Researcher: The target is an HPt domain-containing protein from an Armatimonadota bacterium.

Target sequence: MTEQINRDQNWLNEARSRYIESGSKKISDLEQAIEEVKSDPENKNQKRRLGRLLHNLIGSGASYGFPEISEIARYMAECIKSKSKNEPRLDEETIKNLQRSLNRLRDLFKKLQAQ

Starting minibinder: KDKKLKKKLKKAEKELKKLAKKAKKKLKKKIKKLGDEDAKTLYSMVKFYESAPEYLLGDDDDDDQSEDILDDLEAFLEFLRRWRRSN

Modeller: All structures and binding changes here are computed, and none is confirmed by measurement.

Researcher: Is L34I/D36K/T41D/D72L likely to strengthen binding?

Modeller: No, it probably weakens it greatly, and no reliable complex is predicted. In the starting binder, Thr41 rests against target Leu12, and Asp72 forms a salt bridge with a target lysine. Putting a charge beside that leucine and removing the bridge could both hurt, but the four mutations can't be separated.

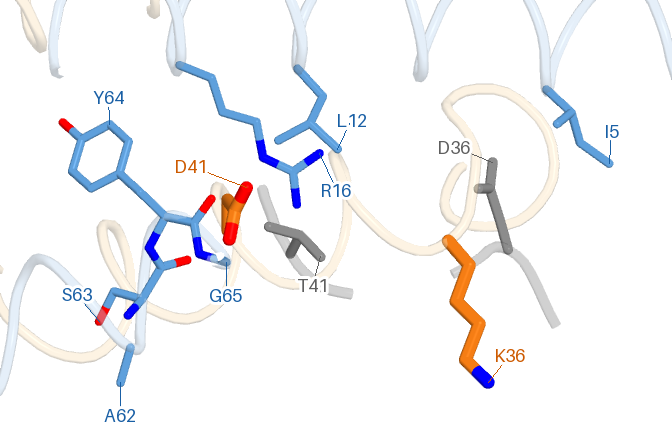
T41D and D36K overlaid on the earlier pose near target Ile5 and Leu12, with old side chains gray, new ones orange and target residues blue. Dashes in these pictures mark polar contacts in a single prediction; the text follows the consensus of the predictions, so the two can differ.

Researcher: Does M45I/D68E loosen the binder's hold?

Modeller: No, the predicted hold becomes much firmer, and this candidate becomes the template. In binder helix 2, Ile45 keeps methionine's contacts with target Ser63 and Tyr64 but gives up Leu12 and Ala15. In helix 3, the longer Glu68 reaches target Leu53 and pairs with Arg49, though it remains near the like-charged Asp29. Either mutation could be responsible.

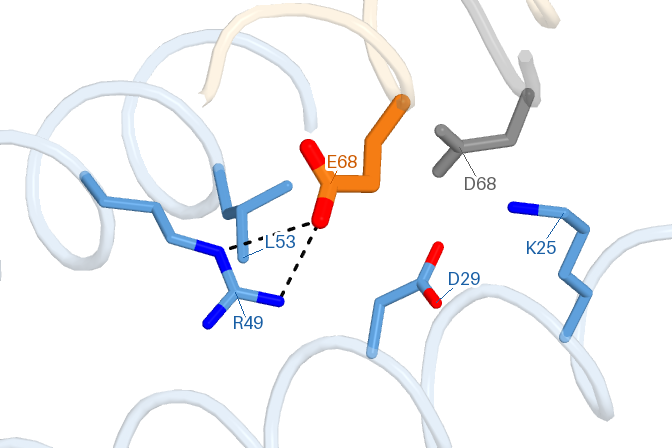
D68E with target Lys25, Asp29, Arg49 and Leu53.

Researcher: True or false: with K6R/F79S, the binder no longer binds as well as the template.

Modeller: True, it is predicted to bind less well. Binder position 6 makes no lasting contact either way. Phe79, in helix 3, covers target Trp11, Glu14 and Ala15. Serine hydrogen-bonds to Trp11 but loses Ala15, and the binder shifts. A small hydroxyl seems a poor replacement for the ring's nonpolar surface.

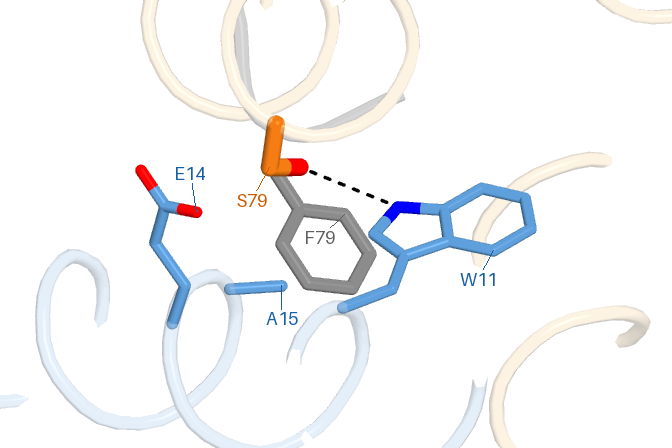
F79S with target Trp11, Glu14 and Ala15, the old binder overlaid on the new pose.

Researcher: How would D36K/L42Y/I45Y/F48Y change the interaction?

Modeller: It would weaken it sharply, by prediction, leaving no dependable pose. Three mutations enlarge side chains on the binding face of helix 2. The template's Phe48 lies against target Gly59 and Ser60, and Leu42 against Trp11 and Leu12, so the tyrosines may crowd a close fit.

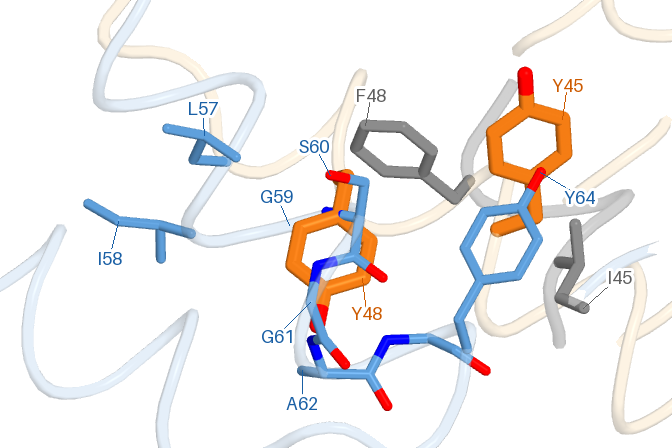
F48Y and I45Y overlaid on the earlier pose near target Gly59, Ser60, Ser63 and Tyr64.

Researcher: Sort I45M/S86L into stronger binder, weaker binder or no change.

Modeller: A much weaker binder, as modelled. Binder Met45 still touches target Ser63 and Tyr64, and Leu86 touches Trp11 as serine does, so these contacts explain little. Elsewhere, binder Lys30, Asp36 and Asp38 stop packing against target Asp8.

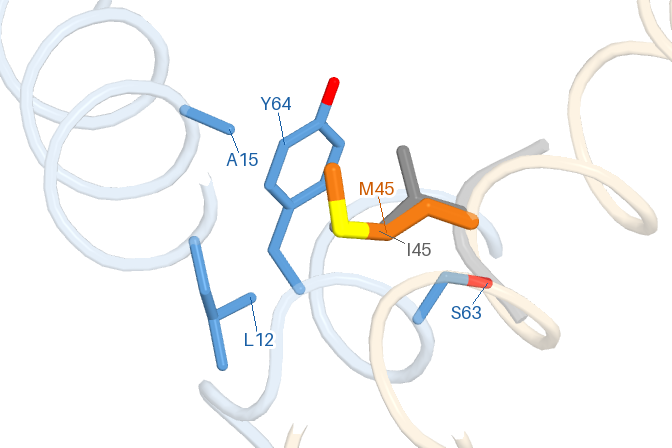
I45M with target Leu12, Ala15, Ser63 and Tyr64.

Researcher: Any binding benefit from Q65T/R82Y?

Modeller: None, it's a predicted liability. Binder Gln65 only grazes target Arg52, and threonine makes no lasting contact. Binder Arg82 both lies against target Trp11 and pairs with Glu14. Tyrosine keeps the packing but loses the salt bridge, a plausible cost even though it removes a positive charge near target Arg18.

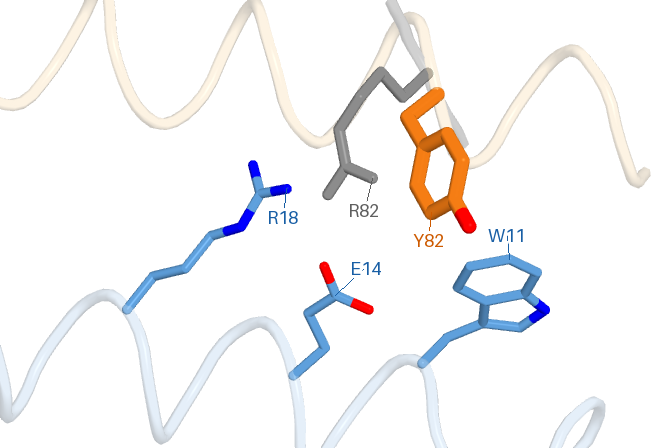
R82Y with target Trp11, Glu14 and Arg18.

Researcher: Is E68D/I69V likely to improve binding?

Modeller: No, it is predicted to be about neutral, so the template stays. Binder Asp68 retains the contacts with target Arg49 and Leu53, while Val69 loses only glancing ones with Arg52 and Asn56. Since either acid seems to serve at 68, the earlier gain may owe more to Ile45.

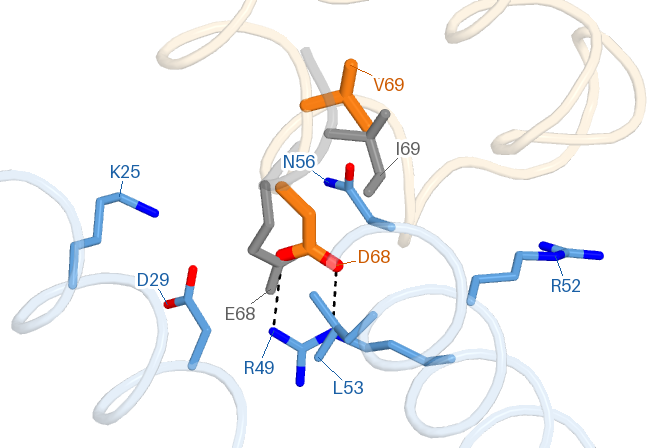
E68D and I69V with target Asp29, Arg49, Arg52, Leu53 and Asn56.

Researcher: Does D36L/I45M reduce the hold on the target?

Modeller: Yes, the predicted hold drops steeply, with no trustworthy pose. The template's loop residue Asp36 sits beside target Asp8, yet removing that like charge doesn't rescue this candidate. Both candidates restoring Met45 fare badly, hinting that the branched, less flexible isoleucine fits better, though neither changes it alone.

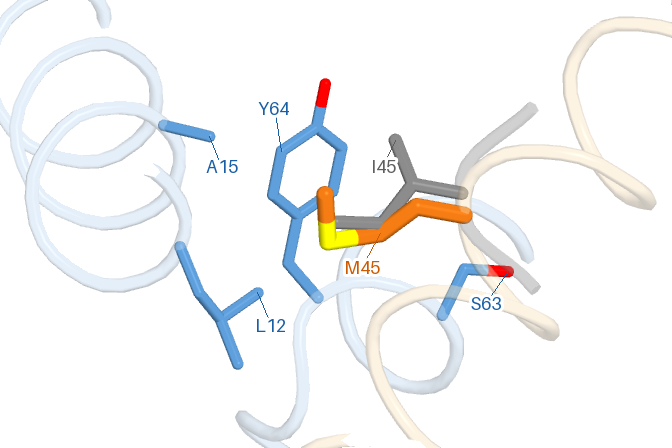
I45M among target Leu12, Ala15, Ser63 and Tyr64.

Researcher: True or false: F48H/R82Y binds less well than the template.

Modeller: True, far less well in the prediction. Binder His48 gains a hydrogen bond to target Asn56 but loses Ser63, and Tyr82 again forfeits the bridge to target Glu14. The drop exceeds that of Q65T/R82Y, suggesting that the surface around target Gly59 prefers phenylalanine's larger, nonpolar ring.

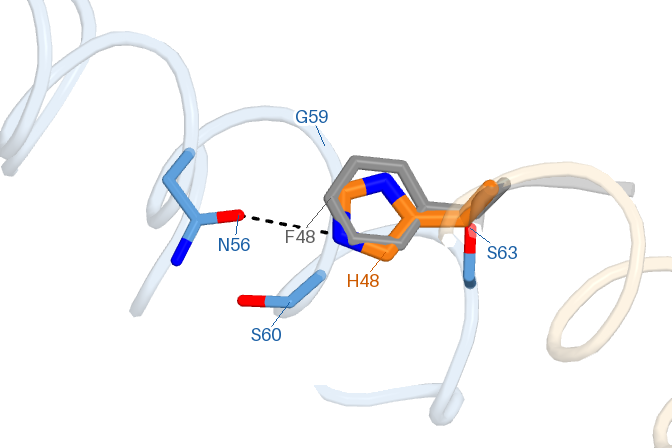
F48H with target Asn56, Gly59, Ser60 and Ser63.

Researcher: What would L42F/L56M/D71N/F76D do to the interaction?

Modeller: It is expected to weaken it. Binder Phe42 keeps target Trp11 but loses Leu12, Met56 loses a faint touch on Arg52, and Asn71 gives up a salt bridge to Lys25. Binder Asp76 gains one with target Arg18, apparently without making up for the losses.

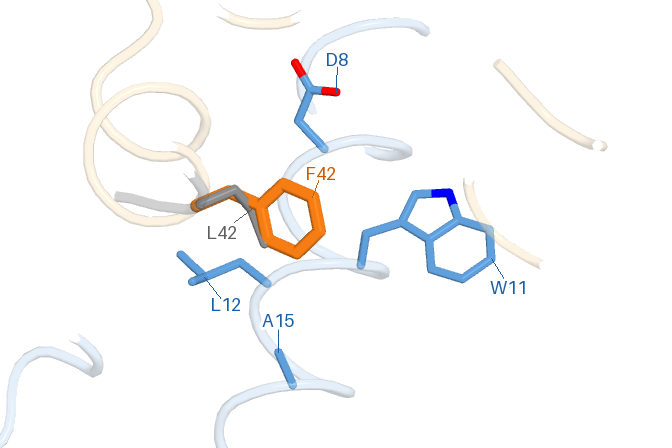
L42F with target Asp8, Trp11, Leu12 and Ala15.

Researcher: Is L42Q/L57I stronger, weaker or unchanged?

Modeller: Much weaker, by prediction. Binder Gln42 still meets target Trp11 and Leu12 and adds a hydrogen bond to the Asp8 backbone, but the pose moves. Binder position 57 hardly touches the target to begin with, so the likelier problem is a polar amide between hydrophobic neighbours.

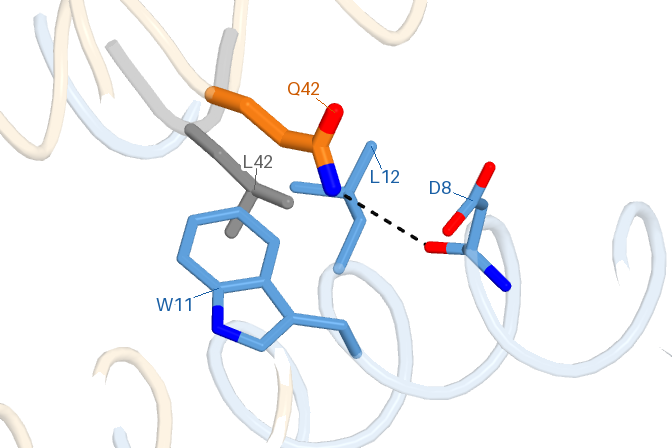
L42Q with target Asp8, Trp11 and Leu12.

Researcher: Does D38L/L56N/D62H/W83V bring any benefit?

Modeller: None, it's a large predicted liability, with no convincing complex. In the template, Asp38 contacts target Asp8, Gln9 and Leu12, Asp62 pairs with target Arg48, and Trp83 lies against target Trp11. Losing that large ring may matter, but the cause is unresolved.

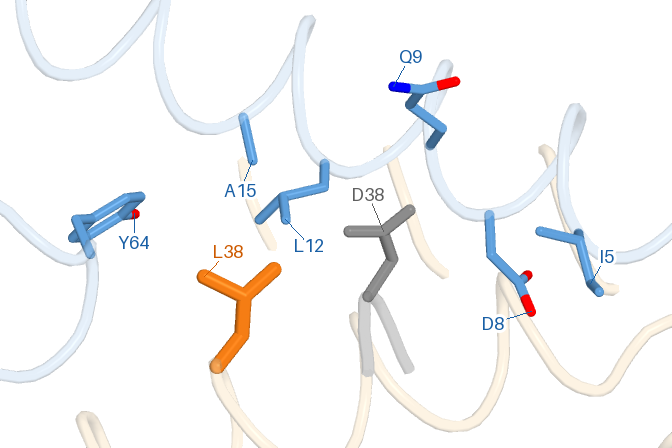
D38L overlaid on the earlier pose near target Asp8, Gln9 and Leu12.

Researcher: Is K30R/D38Q/Y49E/S86A likely to strengthen binding?

Modeller: Yes, it is predicted to, and this becomes the template. Binder Gln38 keeps aspartate's packing, adds a hydrogen bond to target Gln9 and removes a negative charge near Asp8, which plausibly helps. Binder Arg30 preserves the salt bridge to Asp8 and touches Gln4. Binder Glu49 hydrogen-bonds to target Tyr64 as tyrosine does, and Ala86 stays against target Trp11. No mutation can be credited alone.

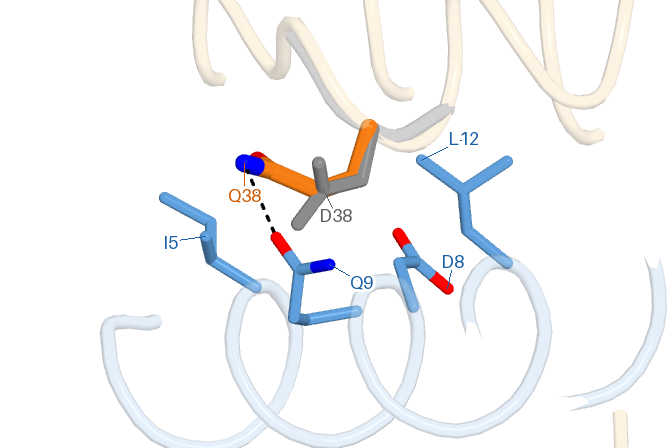
D38Q with target Ile5, Asp8, Gln9 and Leu12.

Researcher: Does D64S/F79S weaken the grip?

Modeller: Yes, the predicted grip is far weaker. Binder position 64 has no lasting contact before or after. Binder Ser79 trades the ring's packing for hydrogen bonds to target Trp11 and Arg18. Both Ser79 candidates lose ground with a partner mutation that lacks steady contacts, which points to the missing phenylalanine.

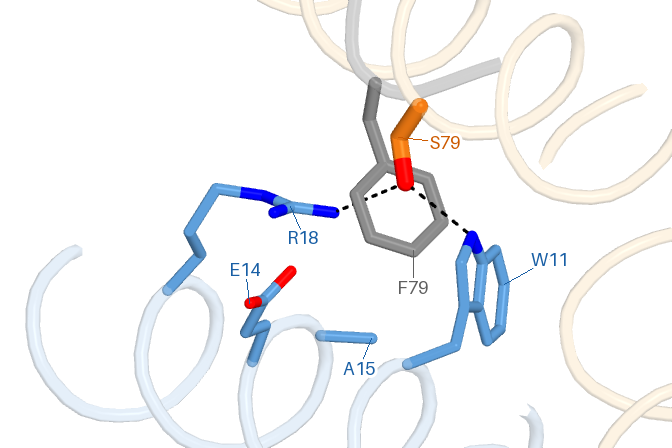
F79S with target Trp11, Glu14, Ala15 and Arg18.

Researcher: True or false: L42V/E49P/D60N/F79W falls short of the template.

Modeller: True, by a wide predicted margin, and no pose is credible. Proline may distort binder helix 2 and cannot replace Glu49's hydrogen bond to target Tyr64. Binder Asn60 lacks the charge that pairs with target Arg52, while Val42 and Trp79 resize both neighbours of target Trp11. Any of these could contribute.

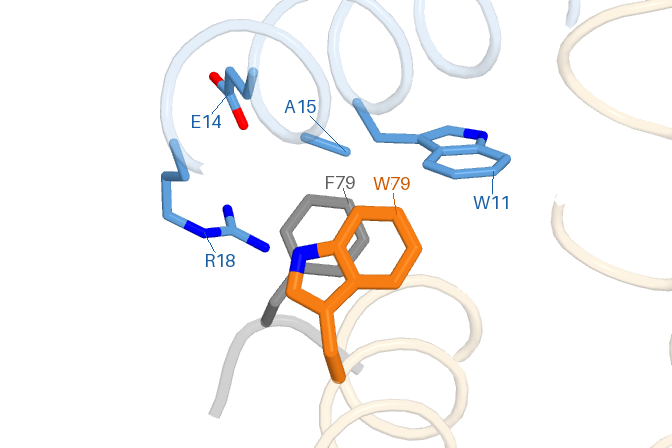
F79W with target Trp11, Glu14, Ala15 and Arg18.

Researcher: How would L34N/Y55F affect the interaction?

Modeller: It likely wouldn't change it much, and the template stays. Binder Asn34 keeps target Met1 but loses Gln4. Binder Phe55 keeps target His55 and adds Arg52, so the tyrosine hydroxyl looks dispensable, unless the two effects cancel.

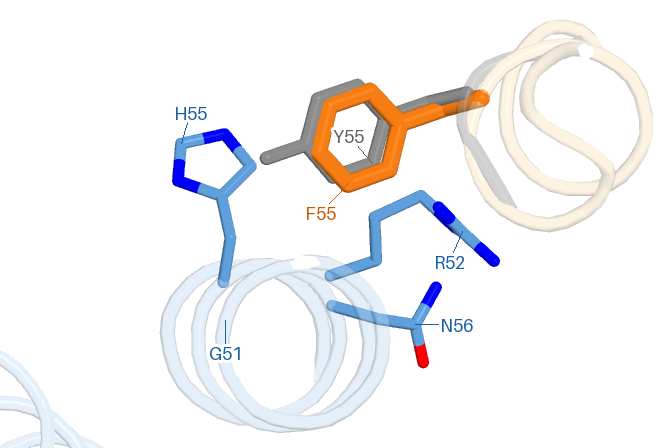
Y55F with target Gly51, Arg52, His55 and Asn56.

Researcher: Which bin for R30N/F48T/L57Y/D60M: stronger, weaker or no change?

Modeller: Much weaker, as computed, with a shifted pose. Binder Asn30 and Met60 lose the salt bridges to target Asp8 and Arg52, and Tyr57 finds no lasting partner. Binder Thr48 hydrogen-bonds to target Ser63 but leaves Asn56, Gly59 and Ser60. The lost packing and charge pairs probably add up.

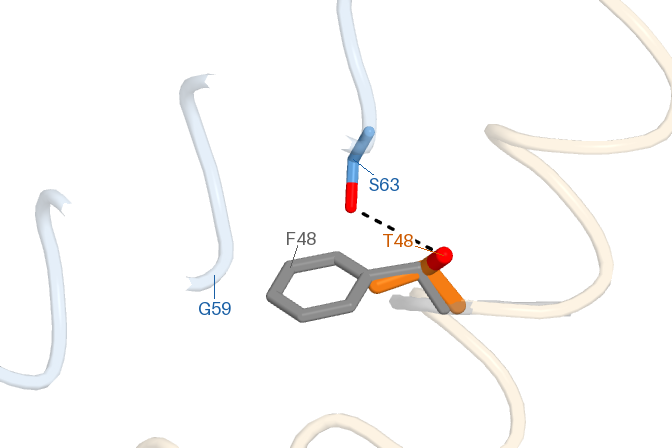
F48T with target Gly59 and Ser63, the old binder overlaid on the new pose.

Researcher: Which design is best overall?

Modeller: The one carrying M45I/D68E and K30R/D38Q/Y49E/S86A. It has a confidently modelled interface and is predicted to bind far better than the start.

Its sequence: KDKKLKKKLKKAEKELKKLAKKAKKKLKKRIKKLGDEQAKTLYSIVKFEESAPEYLLGDDDDDDQSEEILDDLEAFLEFLRRWRRAN

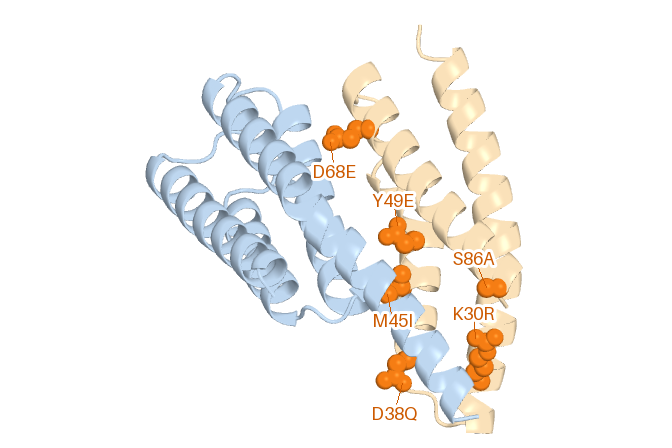
The final complex, with the target pale blue, the binder pale orange and side chains that differ from the start as orange spheres.

Researcher: What does this target want from a binder?

Modeller: The predictions favor a fitted hydrophobic core: binder Leu42, Phe79 and Trp83 around target Trp11, Ile45 against Tyr64, and Phe48 over Gly59 and Ser60. Around it, they favor binder Gln38 by target Gln9, a hydrogen-bonding residue at 49 for Tyr64, positive side chains at 30 and 82 facing Asp8 and Glu14, and acids at 60 and 72 facing Arg52 and Lys25. Binder positions 34, 55 and 69 look more forgiving, and 68 takes either acid.

Because the mutations come in groups, these preferences are inferences. The predictions argue against restoring Met45, crowding helix 2 with larger rings, and trading packing at binder positions 42, 48 or 79 for polar side chains, even ones that gain a hydrogen bond.